# A nanobody against an archaeal exosome protein

The target is an exosome protein from a Methanomassiliicoccales archaeon, and the sequence may represent just one domain of it.

Target sequence: MSLHYLAFRTLVHATESEEKVFEVMRFVTSLEELSRTEVQGHHGNAIVILEGEIKKSREIDGFFNRMDREALEEIIKSLDQRVDENCHIYFRLDKQEAYQGRIVLAGHEDFIQVRGNVKSYPKRRDSAMGSIREYLDSFIKNH

Starting nanobody: QVQLQESGGGLVQAGGSLRLSCAASGNISSVKAIGWYRQAPGKEREFVAAIDRGGSTDYADSVKGRFTISRDNAKNTVYLQMNSLKPEDTAVYYCASDSLMYWGQGTQVTVSS

The predicted pose of the binder on its target:
Amino acid sequence: MSLHYLAFRTLVHATESEEKVFEVMRFVTSLEELSRTEVQGHHGNAIVILEGEIKKSREIDGFFNRMDREALEEIIKSLDQRVDENCHIYFRLDKQEAYQGRIVLAGHEDFIQVRGNVKSYPKRRDSAMGSIREYLDSFIKNH
Amino acid sequence: QVQLQESGGGLVQAGGSLRLSCAASGNISSVKAIGWYRQAPGKEREFVAAIDRGGSTDYADSVKGRFTISRDNAKNTVYLQMNSLKPEDTAVYYCASDSLMYWGQGTQVTVSS
Repeated sequence: MSLHYLAFRTLVHATESEEKVFEVMRFVTSLEELSRTEVQGHHGNAIVILEGEIKKSREIDGFFNRMDREALEEIIKSLDQRVDENCHIYFRLDKQEAYQGRIVLAGHEDFIQVRGNVKSYPKRRDSAMGSIREYLDSFIKNH
Repeated sequence: QVQLQESGGGLVQAGGSLRLSCAASGNISSVKAIGWYRQAPGKEREFVAAIDRGGSTDYADSVKGRFTISRDNAKNTVYLQMNSLKPEDTAVYYCASDSLMYWGQGTQVTVSS
């Protein structure tokens, strides 16, 4: 397993049902509990930040096994754009599709941000790229 | 993938001043504005001030006239100048992107009477 963890973050805007967004996050992460931060805006508008983190290899493997095949292929194809110099991988999940039980990549609006910390030895981007590519490729064969 | 890092917090007597800095790095072209928020013990995190790329500013009523937000585009850094500090300004101060998806780790500001 090539990741130390996956961290998930999403917003609950004032016009959204917090309960529904909470259920979406629990579906995506398979966690019972999430971290919640409430932020008060200038005119009293509230925004809730929901966060979760999974560290166990079984849970991380389970997440990628549930991801839509085409979404996983797109992550692999675009790894150069998703892995940074600190060996973190980033991608965004479509929050509306997750309401319908599908784990697919999002465009540029209402999404769930995912950050993974890639295991690499030595700790360099080029090593991390090879490691994460091999790991993600293993899930393509099973779809 | 945006990293934000606060600095400049500390202990100061009431009536004093502090300047906080928020350095931004990574894919900062996607960030339209950076704001400051604060969270006192037992309270919700609240808006303090924000500044967009064009220099337009916004402030919470509780800090208007005492705090000034500014930016140095060459350094990708946003500053919060805090004057006439009061004990009720004591909090952890966070900088955040306009999307609220990227936050710094926070810097403690403590104002003693």

The site consists mostly of strands, which bear target Arg9, Leu11, Glu38 to Gly41, Ile47, Ile49, Tyr90, Arg92 and Gln113, while loops contribute His42 and Phe111. Residues are numbered sequentially along each chain, without an antibody numbering scheme. Every structure and binding effect described here is computed, not measured.

In the starting model, nanobody framework residues Arg45 and Phe47 form main-chain hydrogen bonds with the target strand at Glu38 and Gln40. Framework Tyr37 and Trp103 rest against target Val39. From the nanobody's CDR3 loop, Leu100, Met101 and Tyr102 reach the neighboring surface. All mutations are in the nanobody, and each is made in, and compared with, the best design so far.

## Leu100Asn

Leu100Asn is predicted to destabilize the complex greatly. The original leucine lies against target Leu11 and Ile47, a hydrophobic pair well suited to its hydrocarbon side chain. Asparagine has a similar outline but ends in a polar amide, which probably gives up water there without gaining a partner. The mutant has no reliable binding pose, so its own contacts cannot be read. Leu100 stays.

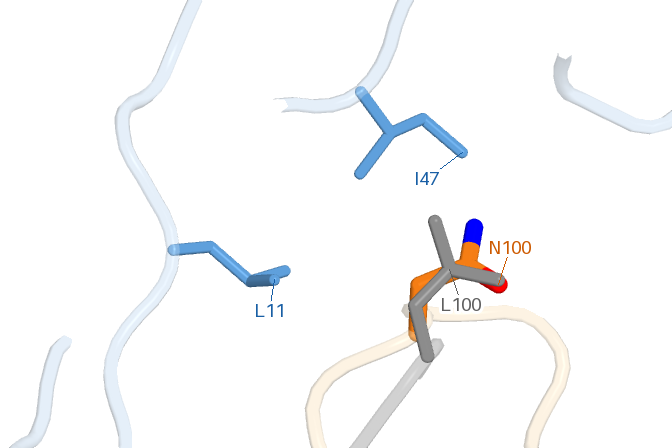
Leu100Asn beside target Leu11 and Ile47, with the old side chain in gray, the new one in orange and target residues in blue. Each close-up shows one of several predicted models, with close polar atoms joined by dashes; only those that persist from model to model count as bonds in the text.

## Met101Ser

The Met101Ser mutant comes out far behind in the prediction. Methionine hydrogen-bonds through its backbone to target Arg9, and its long side chain touches Arg9, Leu11, Phe111 and Gln113. Serine could in principle keep the backbone bond, but it is too short to cover that surface. Lost packing is the likely cause, although the mutant's placement is too uncertain to confirm it.

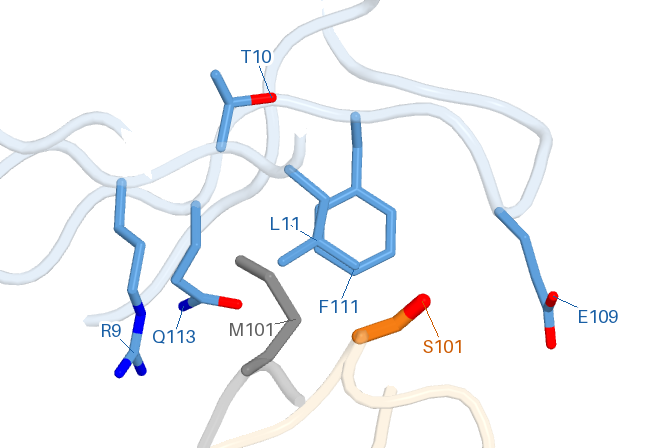
Met101Ser, with target Arg9, Leu11, Phe111 and Gln113 among the surrounding residues.

## Tyr102Phe

Tyr102Phe leaves the predicted stability essentially unchanged. Tyrosine forms a hydrogen bond with target Arg92, whereas phenylalanine, lacking the hydroxyl, only grazes Arg92 and Gln113. That bond therefore seems to add little in this design, perhaps because water can satisfy the same groups. With no gain from the mutation, Tyr102 is retained.

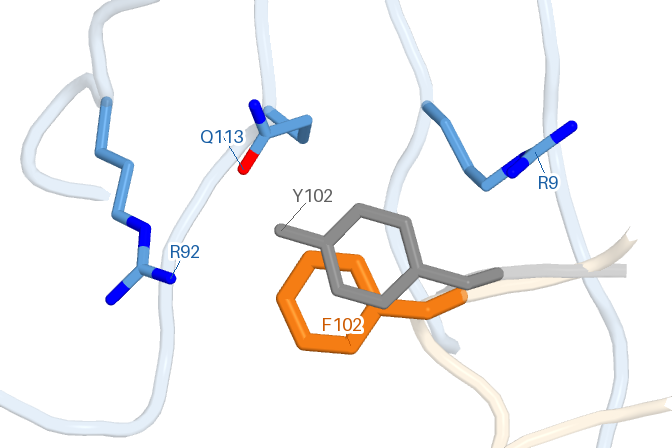
Tyr102Phe near target Arg9, Arg92 and Gln113.

## Leu100Ile

With Leu100Ile, the design falls far behind in the prediction, and no dependable pose emerges. Isoleucine is an isomer of leucine and comparably hydrophobic, but it branches next to the backbone. It may be unable to meet target Leu11 and Ile47 as leucine does, or it may strain the loop. Hydrophobicity alone evidently does not suffice here.

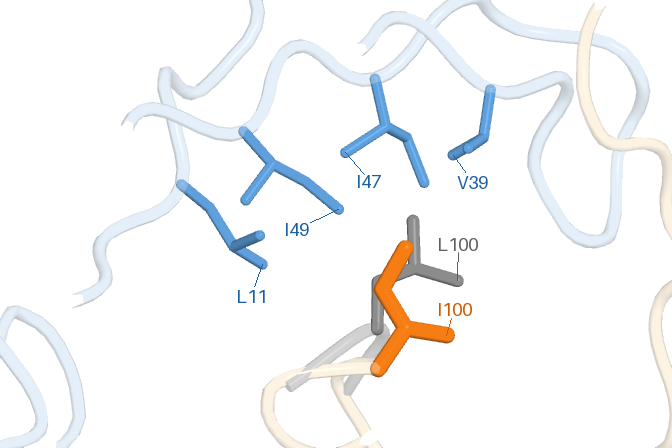
Leu100Ile with target Leu11, Val39, Ile47 and Ile49.

## Ser99Phe

A large destabilization is predicted for Ser99Phe. Serine, at the edge of the CDR3 contact, only brushes target Leu11, so there is little direct interaction to lose. The mutant cannot be placed on the target with confidence, and the contacts do not explain why. A bulky nonpolar ring may disturb the loop that presents positions 100 to 102.

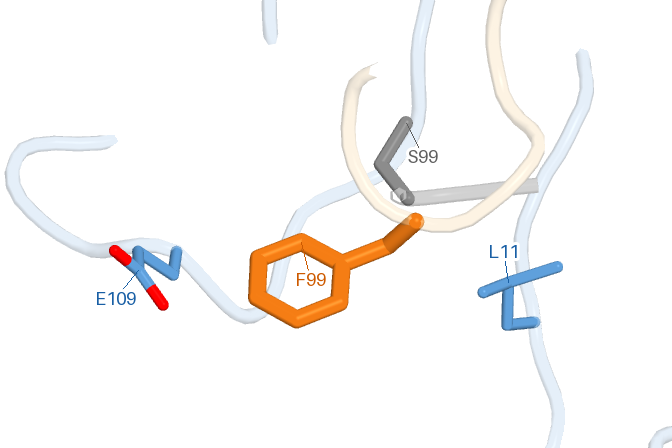
Ser99Phe near target Leu11 and Glu109.

## Leu100Tyr

Leu100Tyr is predicted to stabilize the complex. Tyrosine preserves leucine's packing against target Leu11 and Ile47 and adds a hydrogen bond to the backbone of target His42. Its chemistry appears to match both parts of this surface, with a ring for the hydrophobic patch and a hydroxyl for the loop beyond.

Elsewhere, Asp58 in the nanobody's CDR2 gains a hydrogen bond to His42, while nanobody Met101 loses its packing against target Gln113. The benefit may thus include a small adjustment of the wider interface. This mutant becomes the best design so far, and Tyr100 is carried forward.

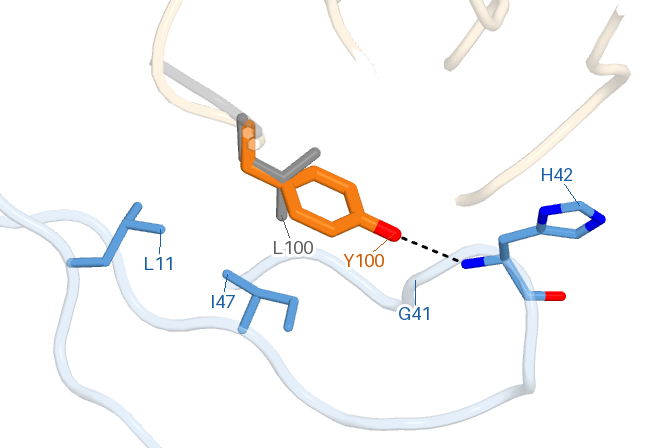
Leu100Tyr with target Leu11, Gly41, His42 and Ile47.

## Tyr102His

Tyr102His comes out far behind the Tyr100 design in the prediction. Tyrosine still bonds to target Arg92 in that design, but the histidine mutant yields no trustworthy pose. Since phenylalanine was tolerated earlier, losing the hydrogen bond is unlikely to be the whole explanation. Histidine's smaller, more polar ring may be a poor substitute for a six-membered one.

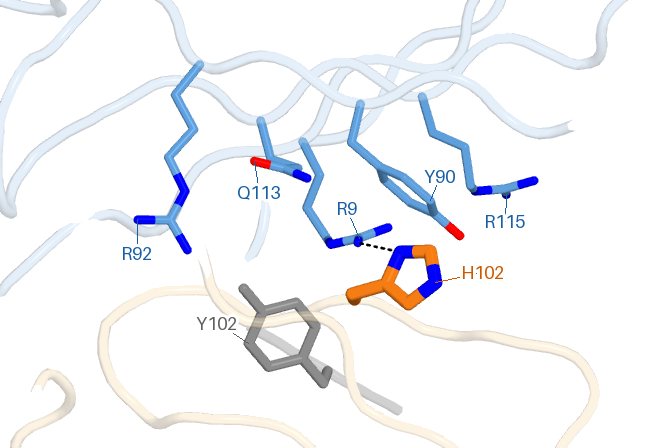
Tyr102His among target Arg9, Tyr90, Arg92, Gln113 and Arg115.

## Tyr102Asn

The prediction for Tyr102Asn is a strongly destabilized complex with no well-defined binding mode. An amide can accept a hydrogen bond from arginine, but asparagine is much shorter than tyrosine and may not reach target Arg92. It also removes the ring, the feature shared by the two residues that have been tolerated here.

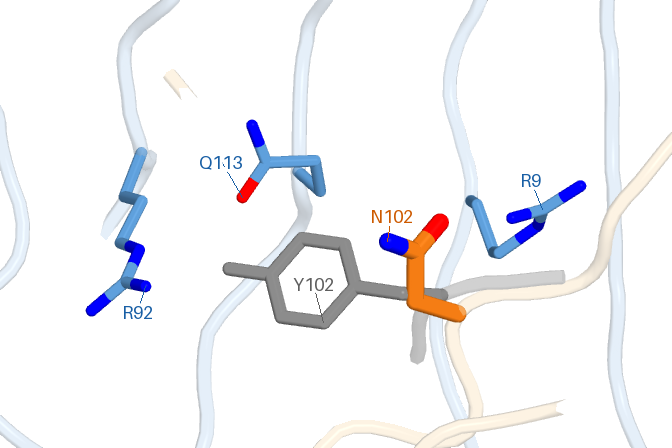
Tyr102Asn, laid onto the earlier design's pose, with target Arg9, Arg92 and Gln113.

## Tyr102Trp

Tyr102Trp puts the design far behind in the prediction. Tryptophan is aromatic, but its fused rings are wider than tyrosine's single ring, and it has no hydroxyl to offer target Arg92. The pose is too uncertain to reveal a specific clash. Alongside the histidine result, this suggests that the size and shape of the ring matter.

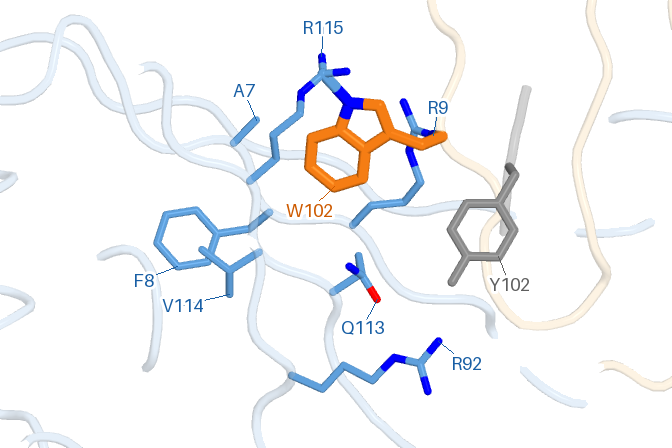
Tyr102Trp with nearby target residues including Arg9, Arg92, Gln113 and Arg115.

## Tyr102Ser

Tyr102Ser is predicted to destabilize the complex severely, leaving no credible pose. Serine keeps a hydroxyl but holds it close to the backbone, probably well short of target Arg92. It is the complement of the phenylalanine mutant: the ring without the hydroxyl was tolerated, while the hydroxyl without the ring is not. Tyr102 remains.

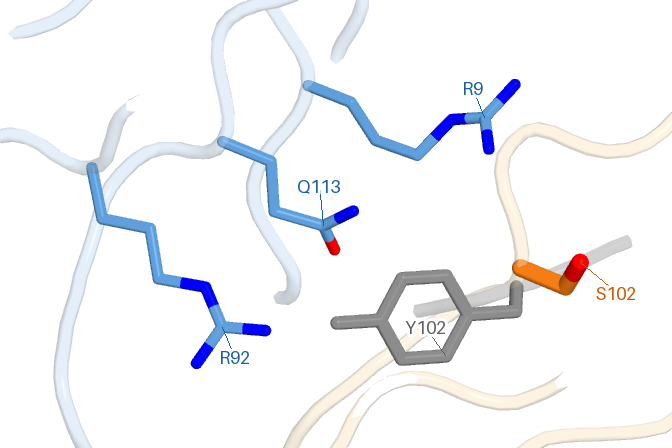
Tyr102Ser near target Arg9, Arg92 and Gln113.

## Met101Tyr

The Met101Tyr mutant comes out ahead in the prediction. Like methionine, tyrosine bonds through its backbone to target Arg9 and packs against Leu11 and Phe111. It gives up packing on Arg9, but touches Gln113 and forms a new hydrogen bond to the backbone of Phe111. As at position 100, a ring covers nonpolar surface while its hydroxyl finds the target's main chain.

Hydrogen bonds also appear between nanobody Gln3 and target Asp84, and between nanobody Tyr102 and target Gln113, and these may share in the gain. The best design so far now carries both Tyr100 and Tyr101.

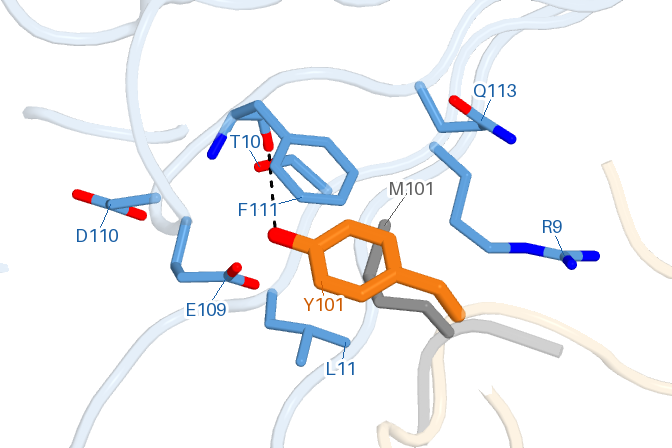
Met101Tyr with target Arg9, Leu11, Phe111, Gln113 and their neighbors.

## Tyr102Ser with Tyr101 in place

In this new background, Tyr102Ser again comes out far behind in the prediction. The tyrosine it replaces now bonds to both target Arg92 and Gln113, and the serine mutant has no reliable pose. The improved neighbor at position 101 apparently cannot compensate for removing the ring at 102.

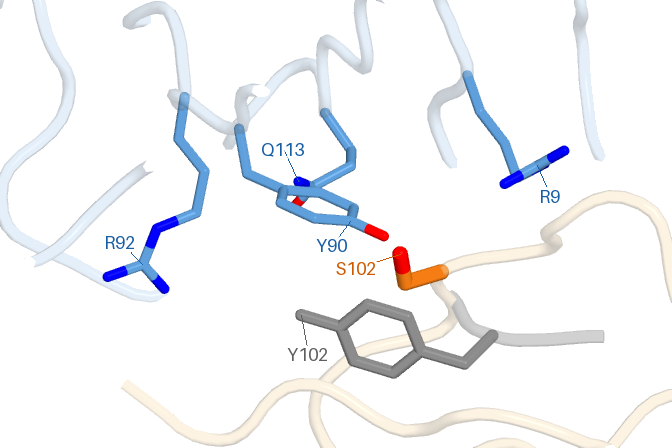
Tyr102Ser with target Arg9, Tyr90, Arg92 and Gln113.

## Ser99Ala

Ser99Ala is predicted to cause a large loss of stability, and the nanobody's position on the target becomes uncertain. Only a hydroxyl is removed, from a residue that scarcely meets target Leu11, so interface contacts do not account for the result. Alanine is small and phenylalanine large, yet both fare badly. This points toward a need for polarity, perhaps to support the loop's shape.

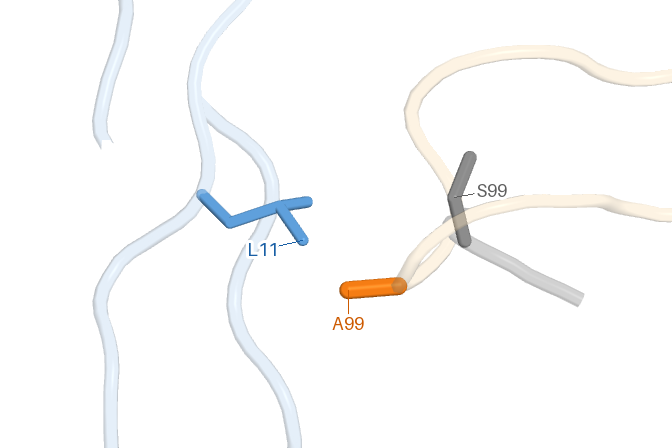
Ser99Ala beside target Leu11.

## Ser99Asn

Ser99Asn comes out ahead in the prediction. Asparagine, like serine, makes only marginal contact with target Leu11, so its direct contacts offer no explanation. Both residues are compact, polar and common in turns, and asparagine may favor a CDR3 conformation that presents the following tyrosines well. That inference fits all four residues seen here, but remains tentative. Asn99 joins Tyr100 and Tyr101 in the best design so far.

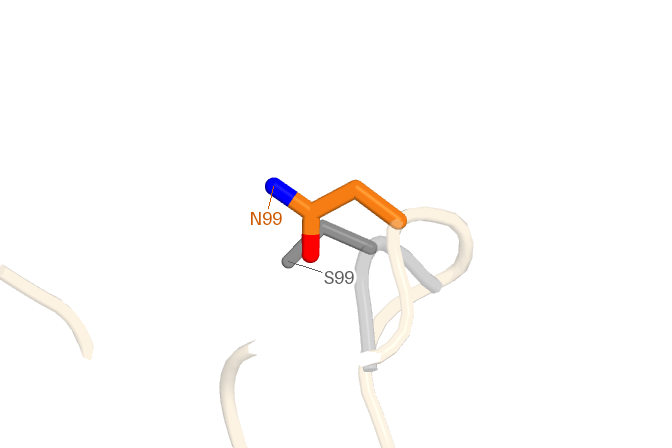
Ser99Asn, with no target residue close enough to be drawn.

## Tyr101Phe

Tyr101Phe is predicted to destabilize the complex. Phenylalanine keeps the backbone bond to target Arg9 and packs against Arg9, Leu11, Phe111 and Gln113, but it cannot make tyrosine's hydrogen bond to the Phe111 backbone. Nanobody Tyr102 also loses its bond to target Arg92.

The mutation removes only the hydroxyl, and packing remains extensive, so that group appears to be useful, directly or by positioning the loop. Compare position 102, where the same substitution made little difference: the value of a hydroxyl depends on its surroundings. Tyr101 is kept.

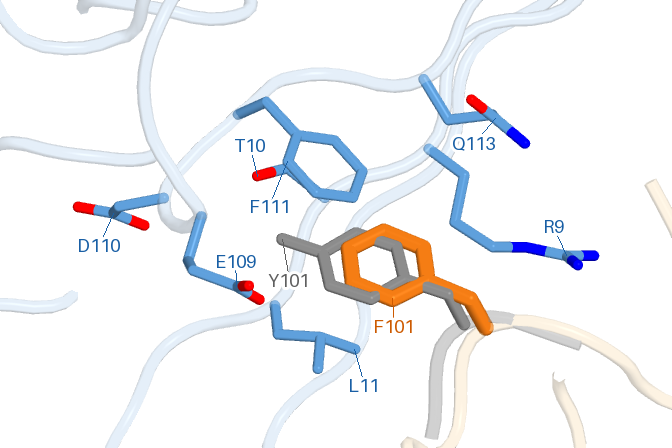
Tyr101Phe with target Arg9, Leu11, Phe111, Gln113 and adjacent residues.

## Tyr100Gln

With Tyr100Gln, the design drops far behind in the prediction. In the best design so far, tyrosine packs against target Leu11, Gly41 and Ile47 and bonds to the His42 backbone. Glutamine makes only glancing contact with Leu11 and Ile47 and does not reproduce the hydrogen bond. Nanobody Tyr37 and Phe47 also lose their packing against Gly41. A flexible amide seems unable to replace the ring, and the effect extends to the framework contacts.

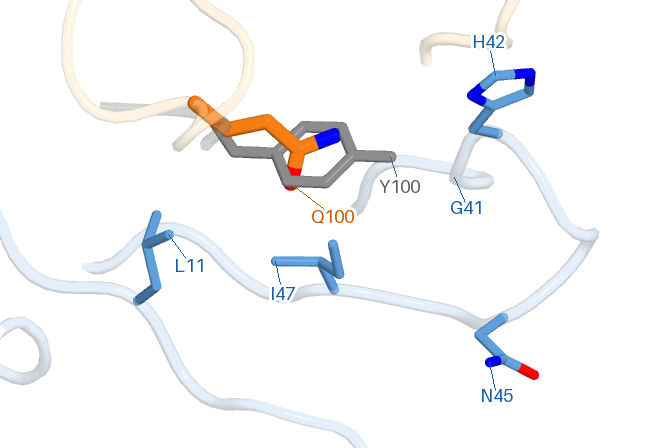
Tyr100Gln with target Leu11, Gly41, His42, Asn45 and Ile47.

## The final design

The best design overall combines Ser99Asn, Leu100Tyr and Met101Tyr. It comes out far ahead of the starting nanobody in the prediction, and its interface is modelled with confidence.

Final nanobody: QVQLQESGGGLVQAGGSLRLSCAASGNISSVKAIGWYRQAPGKEREFVAAIDRGGSTDYADSVKGRFTISRDNAKNTVYLQMNSLKPEDTAVYYCASDNYYYWGQGTQVTVSS

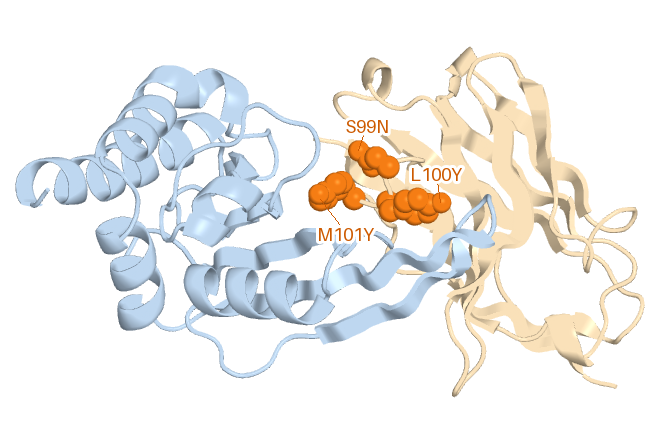
The whole final complex, with the target in pale blue, the nanobody in pale orange and the side chains that differ from the start as orange spheres.

## What this target wants from a binder

The predictions favor a CDR3 with three consecutive aromatic residues, preceded by a compact polar one. At nanobody position 100, tyrosine does best, covering target Leu11, Gly41 and Ile47 while bonding to the His42 backbone. Leucine is serviceable, but isoleucine, asparagine and glutamine are strongly disfavored. Position 101 needs a large side chain against target Leu11 and Phe111, preferably tyrosine, whose hydroxyl reaches the Phe111 backbone. Methionine and phenylalanine do less well, and serine does poorly.

Position 102, beside target Arg92, favors a single six-membered ring. Tyrosine serves, as did phenylalanine in the starting background, whereas histidine, tryptophan, asparagine and serine are best avoided. Position 99 favors asparagine, then serine, over alanine or phenylalanine, despite having almost no contact with the target.

The remaining modelled interface comes from nanobody Arg45 and Phe47 pairing with the strand at target Glu38 and Gln40, Tyr37 and Trp103 covering Val39, Asp58 meeting His42, and Gln1 and Gln3 meeting Tyr90. These positions were not mutated, so their preferences are untested, as is the cost of nanobody Glu44 lying near the like-charged target Glu38. Where mutations were tried, the predictions favor rings that fit the surface closely, with hydroxyls at positions 100 and 101 that reach the target's backbone.